Engineer: What surface of the target does the binder cover?

Analyst: A stretch of helices and loops on a bacterial phosphoglycolate phosphatase, with exposed hydrophobic side chains and basic residues along the edges. The binder is a 75-residue helical minibinder. Its structures and binding outcomes are all computed, and no variant has been made or measured.

Engineer: The target sequence is: MTYKLIIFDFDGTLADSFPYFLRTMNTLATMYSFPTIDTTDVDRLRGLDARQMMKRANLPAWKVPLIARSFIQLMKRDIDQIRLFDGIPELLRNLATQGVKLAIVSSNSEENVRQVLGHESASLISYYGCGTSLFMKQHKFKRAMAKANVKPEETLCIGDEVRDKEAAQKAATAFGGVAWGYTRPDVLAAQPNMMMFYSPEAIAEAVLQH

The starting binder, our first parent sequence, is: MSRKENKKEFKKLIKRMVRAFKNSSLYSNLSSGSNSEVSKFFQSLDLQVFFFRLMFGEEPANKLIDEIEEILGLN

Predicted complex (target, then binder):
């Protein structure tokens, strides 16, 4: 495989934002009067604790826009609490050193994304399609390819959700799902034509070694 | 309110918000990509859809997403 451009999702793909999500949902639970969850084993229960919390809460629909606004405000304030997954800085450096172009397409703000990446890693990214939406990802994928002057068949999109794969399909690119994000690996792996990565190193192997 | 009644109300409110956006002057800026008010709308929408997915599961969320795409003319 010869990929000239890699387009990454951010939260749940490059950034380990799930622990922050759980802590912040507990803060919001106090603020908006819904049940908190025990976060002592968050790394073992990725996704399940949040689902349990939200299912039990059964929040009145009218509270959800307020909660979403508060979450966005808290994340901007607390962005320094979010870390990259282990191995991500090395992955980005390895790919860039070999001449592979790197892009990020994310609903998160470019300011937040650059903050979490840090100066060195952020300098390796040639295109930021940030502040976008899951509904606009396919357009941002096409924009990234145009900016990089690469074809869809030379592009690999990497993310942690089924909707990321659907956006890549609409842009006619390959897609790789990561096993360490929000979506359970077995759910991702069940998708047709899903390339699965179980570590950041595996991404480098697939991209840099035919 | 029952879980099923809450799901129906949640979808109704999200779609109402999306239709209001579509009928607004902001909708003409959908493709510009740098409008801060458009970005704020989609940040909120994405997070509300994410909460909906956590509360009600993948299949209902995918249906909601399809309905939103239809409203916005993105399909």
């Amino acid at each position: 495989m010869t990929y000239k451009l890699i387009i990454f999702d951010f939260d749940g793909t490059l950034a380990d934002s799930f622990p922050y999500f759980l802590r912040t949902m507990n803060t919001l639970a106090t603020m908006y009067s819904f049940p908190t969850i025990d976060t002592t084993d968050v790394d073992r229960l990725r996704g399940l604790d949040a689902r349990q919390m939200m299912k039990r809460a059964n929040l009145p629909a009218w509270k959800v826009p307020l909660i979403a606004r508060s979450f966005i405000q808290l994340m901007k304030r607390d962005i320094d609490q979010i870390r990259l997954f282990d191995g991500i800085p090395e992955l980005l450096r390895n790919l860039a050193t070999q001449g592979v172009k790197l892009a990020i397409v994310s609903s998160n703000s470019e300011e937040n994304v650059r903050q979490v990446l840090g100066h060195e890693s952020a300098s390796l990214i040639s295109y930021y399609g940030c502040g976008t939406s899951l509904f606009m990802k396919q357009h941002k994928f096409k924009r990234a390819m145009a900016k990089a002057n690469v074809k869809p068949e030379e592009t690999l999109c990497i993310g942690d959700e089924v909707r990321d794969k659907e956006a890549a399909q609409k842009a006619a690119t390959a897609f790789g799902g990561v096993a360490w994000g929000y979506t359970r690996p077995d759910v991702l792996a069940a998708q047709p034509n899903m390339m699965m990565f179980y570590s950041p190193e595996a991404i480098a192997e697939a991209v840099l070694q035919h | 309110m029952s879980r099923k009644e809450n799901k129906k109300e949640f979808k109704k409110l999200i779609k109402r918000m999306v239709r209001a956006f579509k009928n607004s002057s902001l909708y003409s800026n959908l493709s510009s990509g740098s409008n801060s008010e458009v970005s704020k709308f989609f940040q909120s929408l994405d997070l509300q859809v994410f909460f909906f997915r956590l509360m009600f599961g993948e299949e209902p969320a995918n249906k909601l997403i399809d309905e939103i795409e239809e409203i916005l003319g993105l399909n």

How do they meet?

Analyst: The binder's second helix lies between the target's helical face around Val64 and its loop around Ser133. The first helix touches target Ala61, and the third reaches target Phe135 and Arg163. Each trial is compared with the parent sequence, meaning the best design so far.

Engineer: In what direction, if any, would F10W with I68M move binding?

Analyst: Sharply downward, by prediction. Binder Phe10, in the first helix, rests on target Ala61 and Val64, and binder Ile68, in the third, on target Phe135. The variant has no reliable pose. Tryptophan may be too bulky or methionine too flexible, but the pair hides which replacement matters.

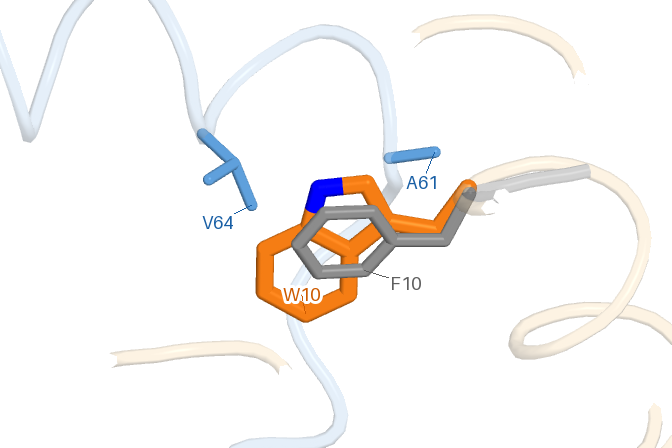
F10W laid onto the parent's pose near target Ala61 and Val64, with the old side chain gray, the new one orange and target residues blue. In every panel, a dashed line is a polar contact in that particular model; only those that persist from model to model count as bonds in the text.

Engineer: Does M55L strengthen the binder's hold?

Analyst: No, predicted binding gets weaker. Binder Met55, late in the second helix, touches target Met54, Asn58 and Leu59. Leucine misses Asn58, and binder Glu9 also leaves target Ala61. Both side chains are hydrophobic, so methionine's longer, unbranched shape probably makes the difference.

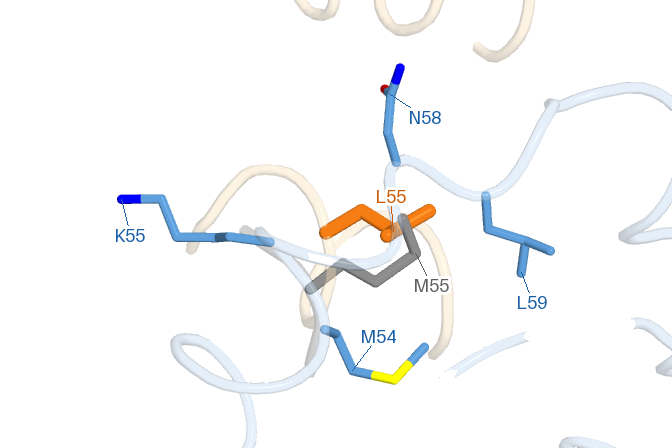
M55L beside target Met54, Lys55, Asn58 and Leu59.

Engineer: Good or bad for binding: L54T?

Analyst: Bad, in the prediction. Binder Leu54, in the second helix, lies against target Phe21 and Met54, and threonine keeps only Met54. Farther off, binder Leu30 loses target Met136 and binder Leu74 loses target Phe135. The cost may therefore come from a wider shift in this parent's fit.

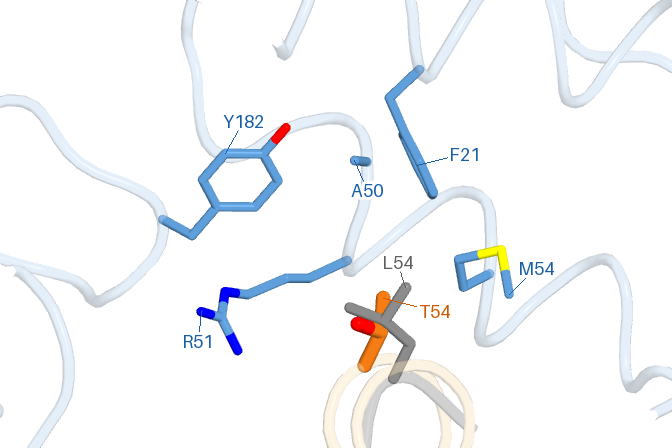
L54T among target Phe21, Ala50, Arg51, Met54 and Tyr182.

Engineer: What consequence does E69F have?

Analyst: Binding is expected to become much weaker. Binder Glu69, in the third helix, touches target Phe135 and forms salt bridges with target Arg163 and Lys170. With phenylalanine, no dependable pose emerges. A ring could in principle pack on Phe135, but it cannot pair with those positive charges, which likely explains the drop.

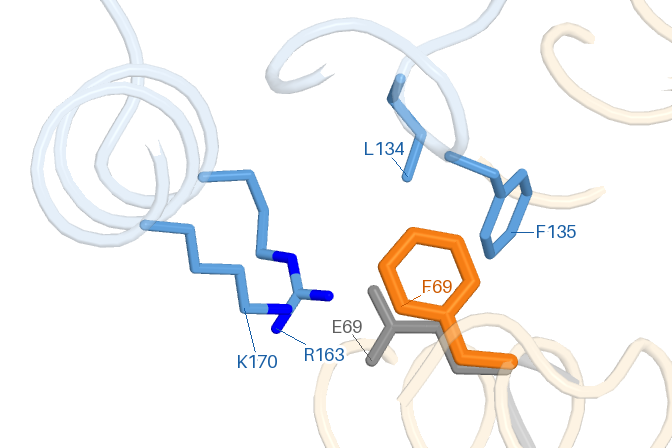
E69F laid onto the parent's pose near target Leu134, Phe135, Arg163 and Lys170.

Engineer: How does F42R fare against the parent sequence?

Analyst: It is predicted to fare worse. Binder Phe42, in the second helix, sits against target Ser133 and Phe135. Arginine trades that packing for a hydrogen bond to the backbone of target Gly131, and binder Asp46 loses its hydrogen bond to Ser133. A compact ring seems to suit this loop better than a long, flexible chain.

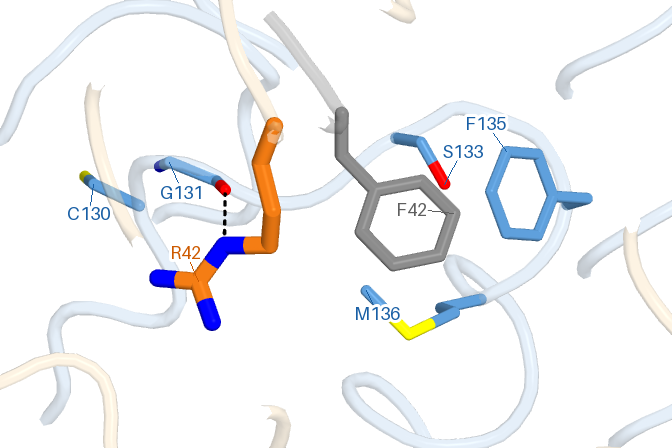
F42R near target Cys130, Gly131, Ser133, Phe135 and Met136.

Engineer: True or false: D46L with Q48D would favor binding.

Analyst: False; the prediction strongly disfavors it. In the second helix, binder Asp46 hydrogen-bonds to target Ser133 and the Leu134 backbone, while binder Gln48 lies on target Val64 and Pro65. The variant's placement is too uncertain to read. Leucine's side chain cannot make those bonds, and aspartate brings charge to a nonpolar patch, so either could be responsible.

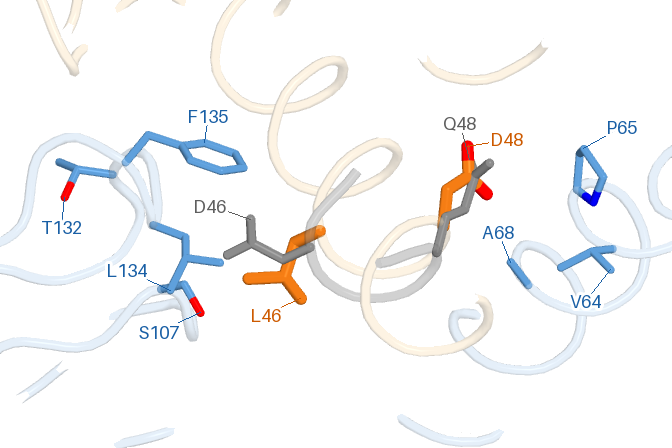
D46L and Q48D near target Val64, Pro65, Ala68, Ser107, Leu134 and Phe135.

Engineer: Which way would M55E move binding?

Analyst: Far downward, as modelled. No trustworthy pose replaces binder Met55's contacts with target Met54, Asn58 and Leu59. Glutamate is also unbranched, but burying its carboxylate beside methionine and leucine would mean shedding water with little in return. The site appears to need both reach and nonpolar character.

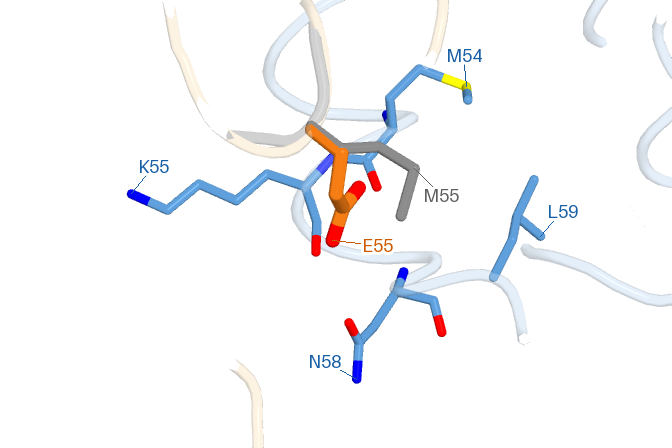
M55E laid onto the parent's pose beside target Met54, Lys55, Asn58 and Leu59.

Engineer: Does Q48L with I68F tighten the hold?

Analyst: No, computed binding is much weaker. Binder Leu48 still meets target Val64 and Pro65, and binder Phe68 still meets target Phe135. Elsewhere, binder Asp66 loses its salt bridge with target Arg163, binder Arg53 approaches that same positive charge, and binder Glu9 leaves target Ala61. The added hydrophobicity finds no new partners and may disturb the charge pairing, though neither replacement can be singled out.

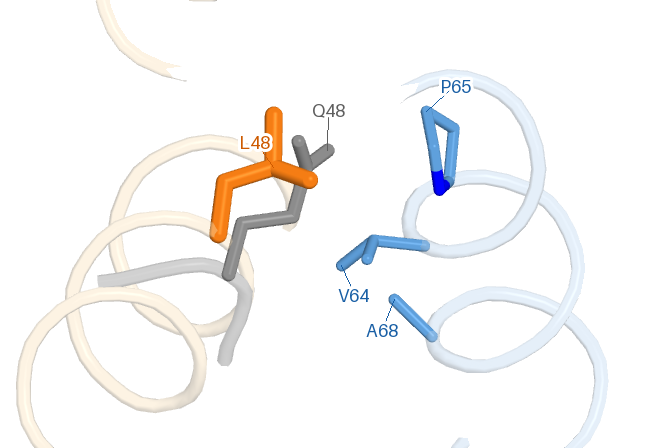
Q48L beside target Val64, Pro65 and Ala68.

Engineer: Is F42H with I65Q good or bad for binding?

Analyst: Good, by prediction, and both enter the parent sequence. Binder His42 gives up phenylalanine's contact with target Phe135, but packs against target Thr132, Ser133 and Met136 and hydrogen-bonds to Ser133's side chain and backbone. In the third helix, binder Gln65 keeps isoleucine's contacts with target Phe135 and Arg163, drops Leu134 and adds a hydrogen bond to Arg163.

Binder Asp46 also switches a hydrogen bond from target Ser133 to Ser107, and binder Ser31 gains a backbone hydrogen bond with target Lys140. Both new side chains combine packing with polar bonding, which plausibly suits this mixed surface, but the credit belongs to the pair.

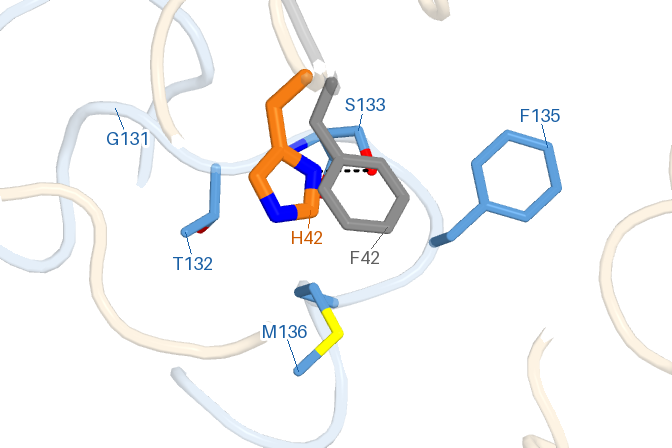
F42H near target Gly131, Thr132, Ser133, Phe135 and Met136.

Engineer: What follows from E9K with L47W?

Analyst: Modelled binding becomes weaker. Binder Lys9, in the first helix, touches target Ala61 as glutamate does. Binder Trp47, in the second, keeps leucine's contacts with target Ala68, Phe71 and Ile72 and adds Phe21. The contacts do not explain the decline; crowding and the charge reversal are both possible causes.

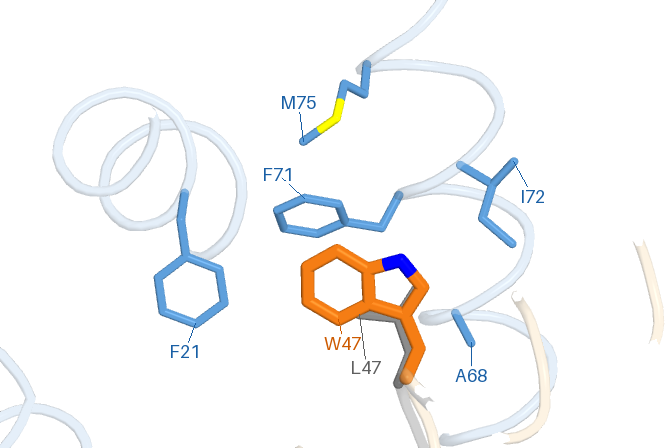
L47W among target Phe21, Ala68, Phe71, Ile72 and Met75.

Engineer: How does L54F with L74E compare with the parent sequence?

Analyst: It is expected to fare far worse. Binder Leu54 now touches target Arg51 and Met54, whereas phenylalanine meets Phe18, Phe21, Ala50 and Met54. Near the binder's tail, Leu74 covers target Phe135 and Met136; glutamate leaves Phe135 and hydrogen-bonds to target Gln138 and His139. Binder Ser31 loses target Lys140, and binder Leu47 loses target Ile72. The new contacts may come at the expense of the overall fit, with either replacement contributing.

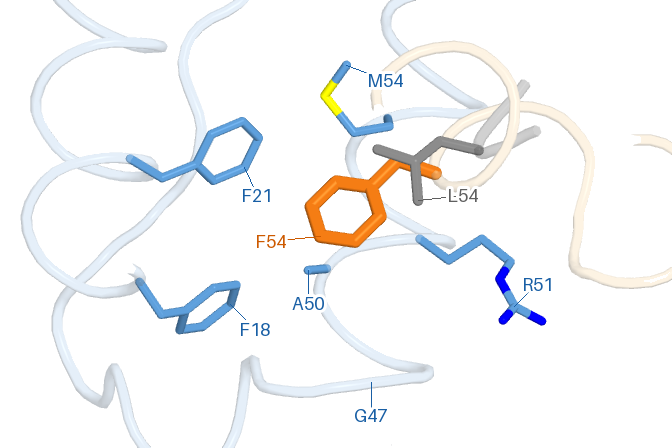
L54F among target Phe18, Phe21, Gly47, Ala50, Arg51 and Met54.

Engineer: True or false: L30Y with S39P would favor binding.

Analyst: False; it is predicted to disfavor binding. In a binder loop, Tyr30 touches target Met136 just as leucine does. In the second helix, Pro39 stays against target Gly131 but lacks serine's hydrogen bond to its backbone. Binder Ser31 and His42 also lose backbone hydrogen bonds with target Lys140 and Ser133, respectively. Proline has no donor and can distort a helix, but tyrosine's part is unresolved.

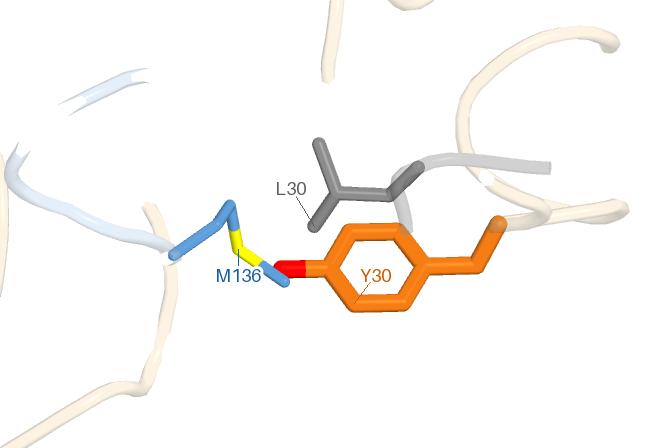
L30Y beside target Met136.

Engineer: In what direction would I68V move binding?

Analyst: Predicted binding stays about where it is, and the parent sequence keeps Ile68. Valine at this binder position still rests on target Phe135. Both side chains are branched and nonpolar, and isoleucine's extra carbon apparently adds little.

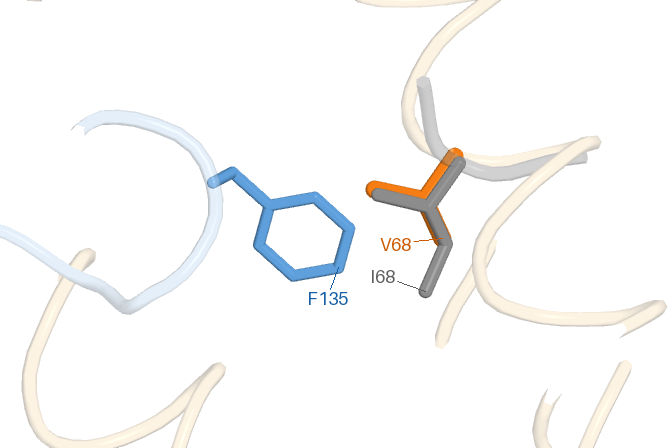
I68V beside target Phe135.

Engineer: Does Q48A strengthen the hold?

Analyst: No, binding is modelled as weaker. Binder Gln48 lies across target Val64 and Pro65, while alanine only grazes Val64, and binder Glu9 slips off target Ala61. Although glutamine is polar, its length seems to supply useful packing.

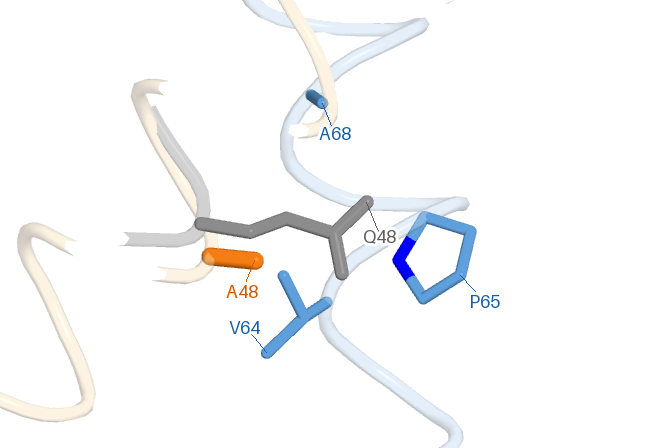
Q48A beside target Val64, Pro65 and Ala68.

Engineer: Good or bad: H42T?

Analyst: Bad for predicted binding. Threonine touches target Ser133 and hydrogen-bonds to the Gly131 backbone, but lacks binder His42's hydrogen bonds to Ser133 and its packing on Thr132 and Met136. Binder Asp46 also loses its bond to target Ser107. As with arginine, bonding to Gly131 does not seem to make up for a ring. This supports histidine's value without settling Gln65's share of the earlier gain.

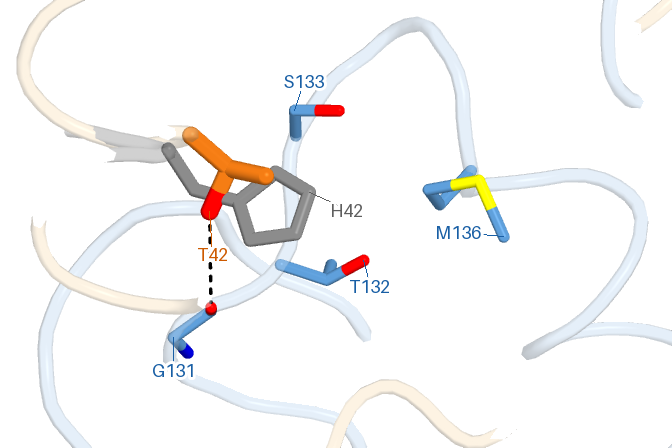
H42T near target Gly131, Thr132, Ser133 and Met136.

Engineer: What consequence does R3K with L54N have?

Analyst: Essentially none for computed binding, so neither is kept. Binder Arg3, in the first helix, sits against the like-charged target Lys55, which lysine only brushes. Binder Asn54 retains leucine's contacts with target Arg51 and Met54. Hydrogen bonds from binder Asp46 to target Ser107 and binder Gln65 to target Arg163 disappear. Reduced repulsion could offset a loss, or position 54 may simply tolerate a polar residue of leucine's shape.

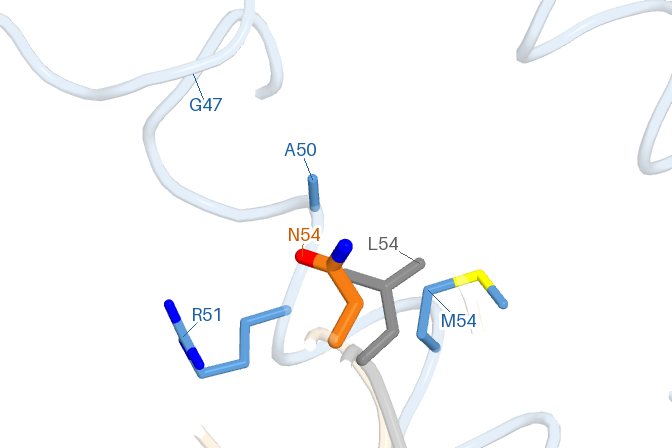
L54N near target Gly47, Ala50, Arg51 and Met54.

Engineer: How does S44Q fare against the parent sequence?

Analyst: It is predicted to fare better, and it is carried forward. Binder Ser44, in the second helix, only skims target Ala68 and Ile72. The longer glutamine hydrogen-bonds to the backbone of target Pro65. That reach probably explains the gain, which comes even though binder Gln65 loses its hydrogen bond to target Arg163.

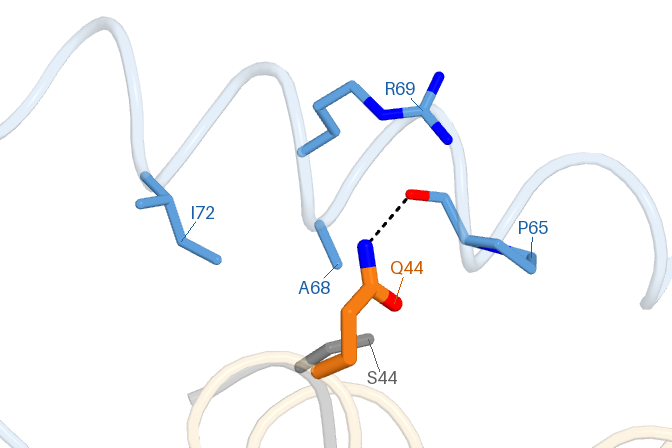
S44Q near target Pro65, Ala68, Arg69 and Ile72.

Engineer: Which design is best overall?

Analyst: The one carrying F42H, S44Q and I65Q. It is predicted to bind far better than the start, with a confidently modelled interface.

Its sequence is: MSRKENKKEFKKLIKRMVRAFKNSSLYSNLSSGSNSEVSKFHQQLDLQVFFFRLMFGEEPANKLQDEIEEILGLN

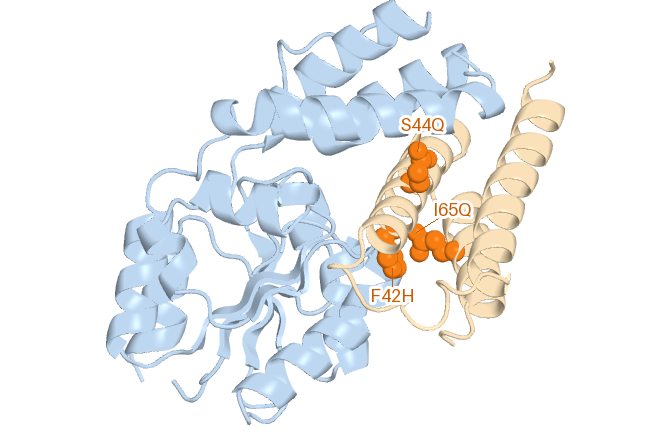
The whole final complex, with the target pale blue, the binder pale orange and side chains that differ from the start as orange spheres.

Engineer: What does this target want from a binder?

Analyst: The predictions favor a hydrophobic core with well-placed polar side chains around it. On the target's helical face, binder Phe10, Leu47, Phe51 and Met55 supply nonpolar packing, with Met55 the best supported individually. Binder position 48 favors glutamine's length over alanine, and position 44 a glutamine that reaches the target's Pro65 backbone.

At the target's Ser133 loop, the predictions favor a ring that can hydrogen-bond, binder His42, with Ser39 and Asp46 bonding to the backbone nearby. Target Phe135 is covered by binder Gln65, Leu74 and either isoleucine or valine at 68. Binder position 69 favors an acid, which in the final model pairs with target Lys170, while binder Glu58 pairs with target Arg51 and Arg163.

The predictions argue against leucine or glutamate at binder position 55, arginine or threonine at 42, threonine at 54 and phenylalanine at 69. They also discourage adding bulk just to gain contacts, since every variant with a newly introduced large aromatic side chain is modelled as weaker, though most carry a second replacement.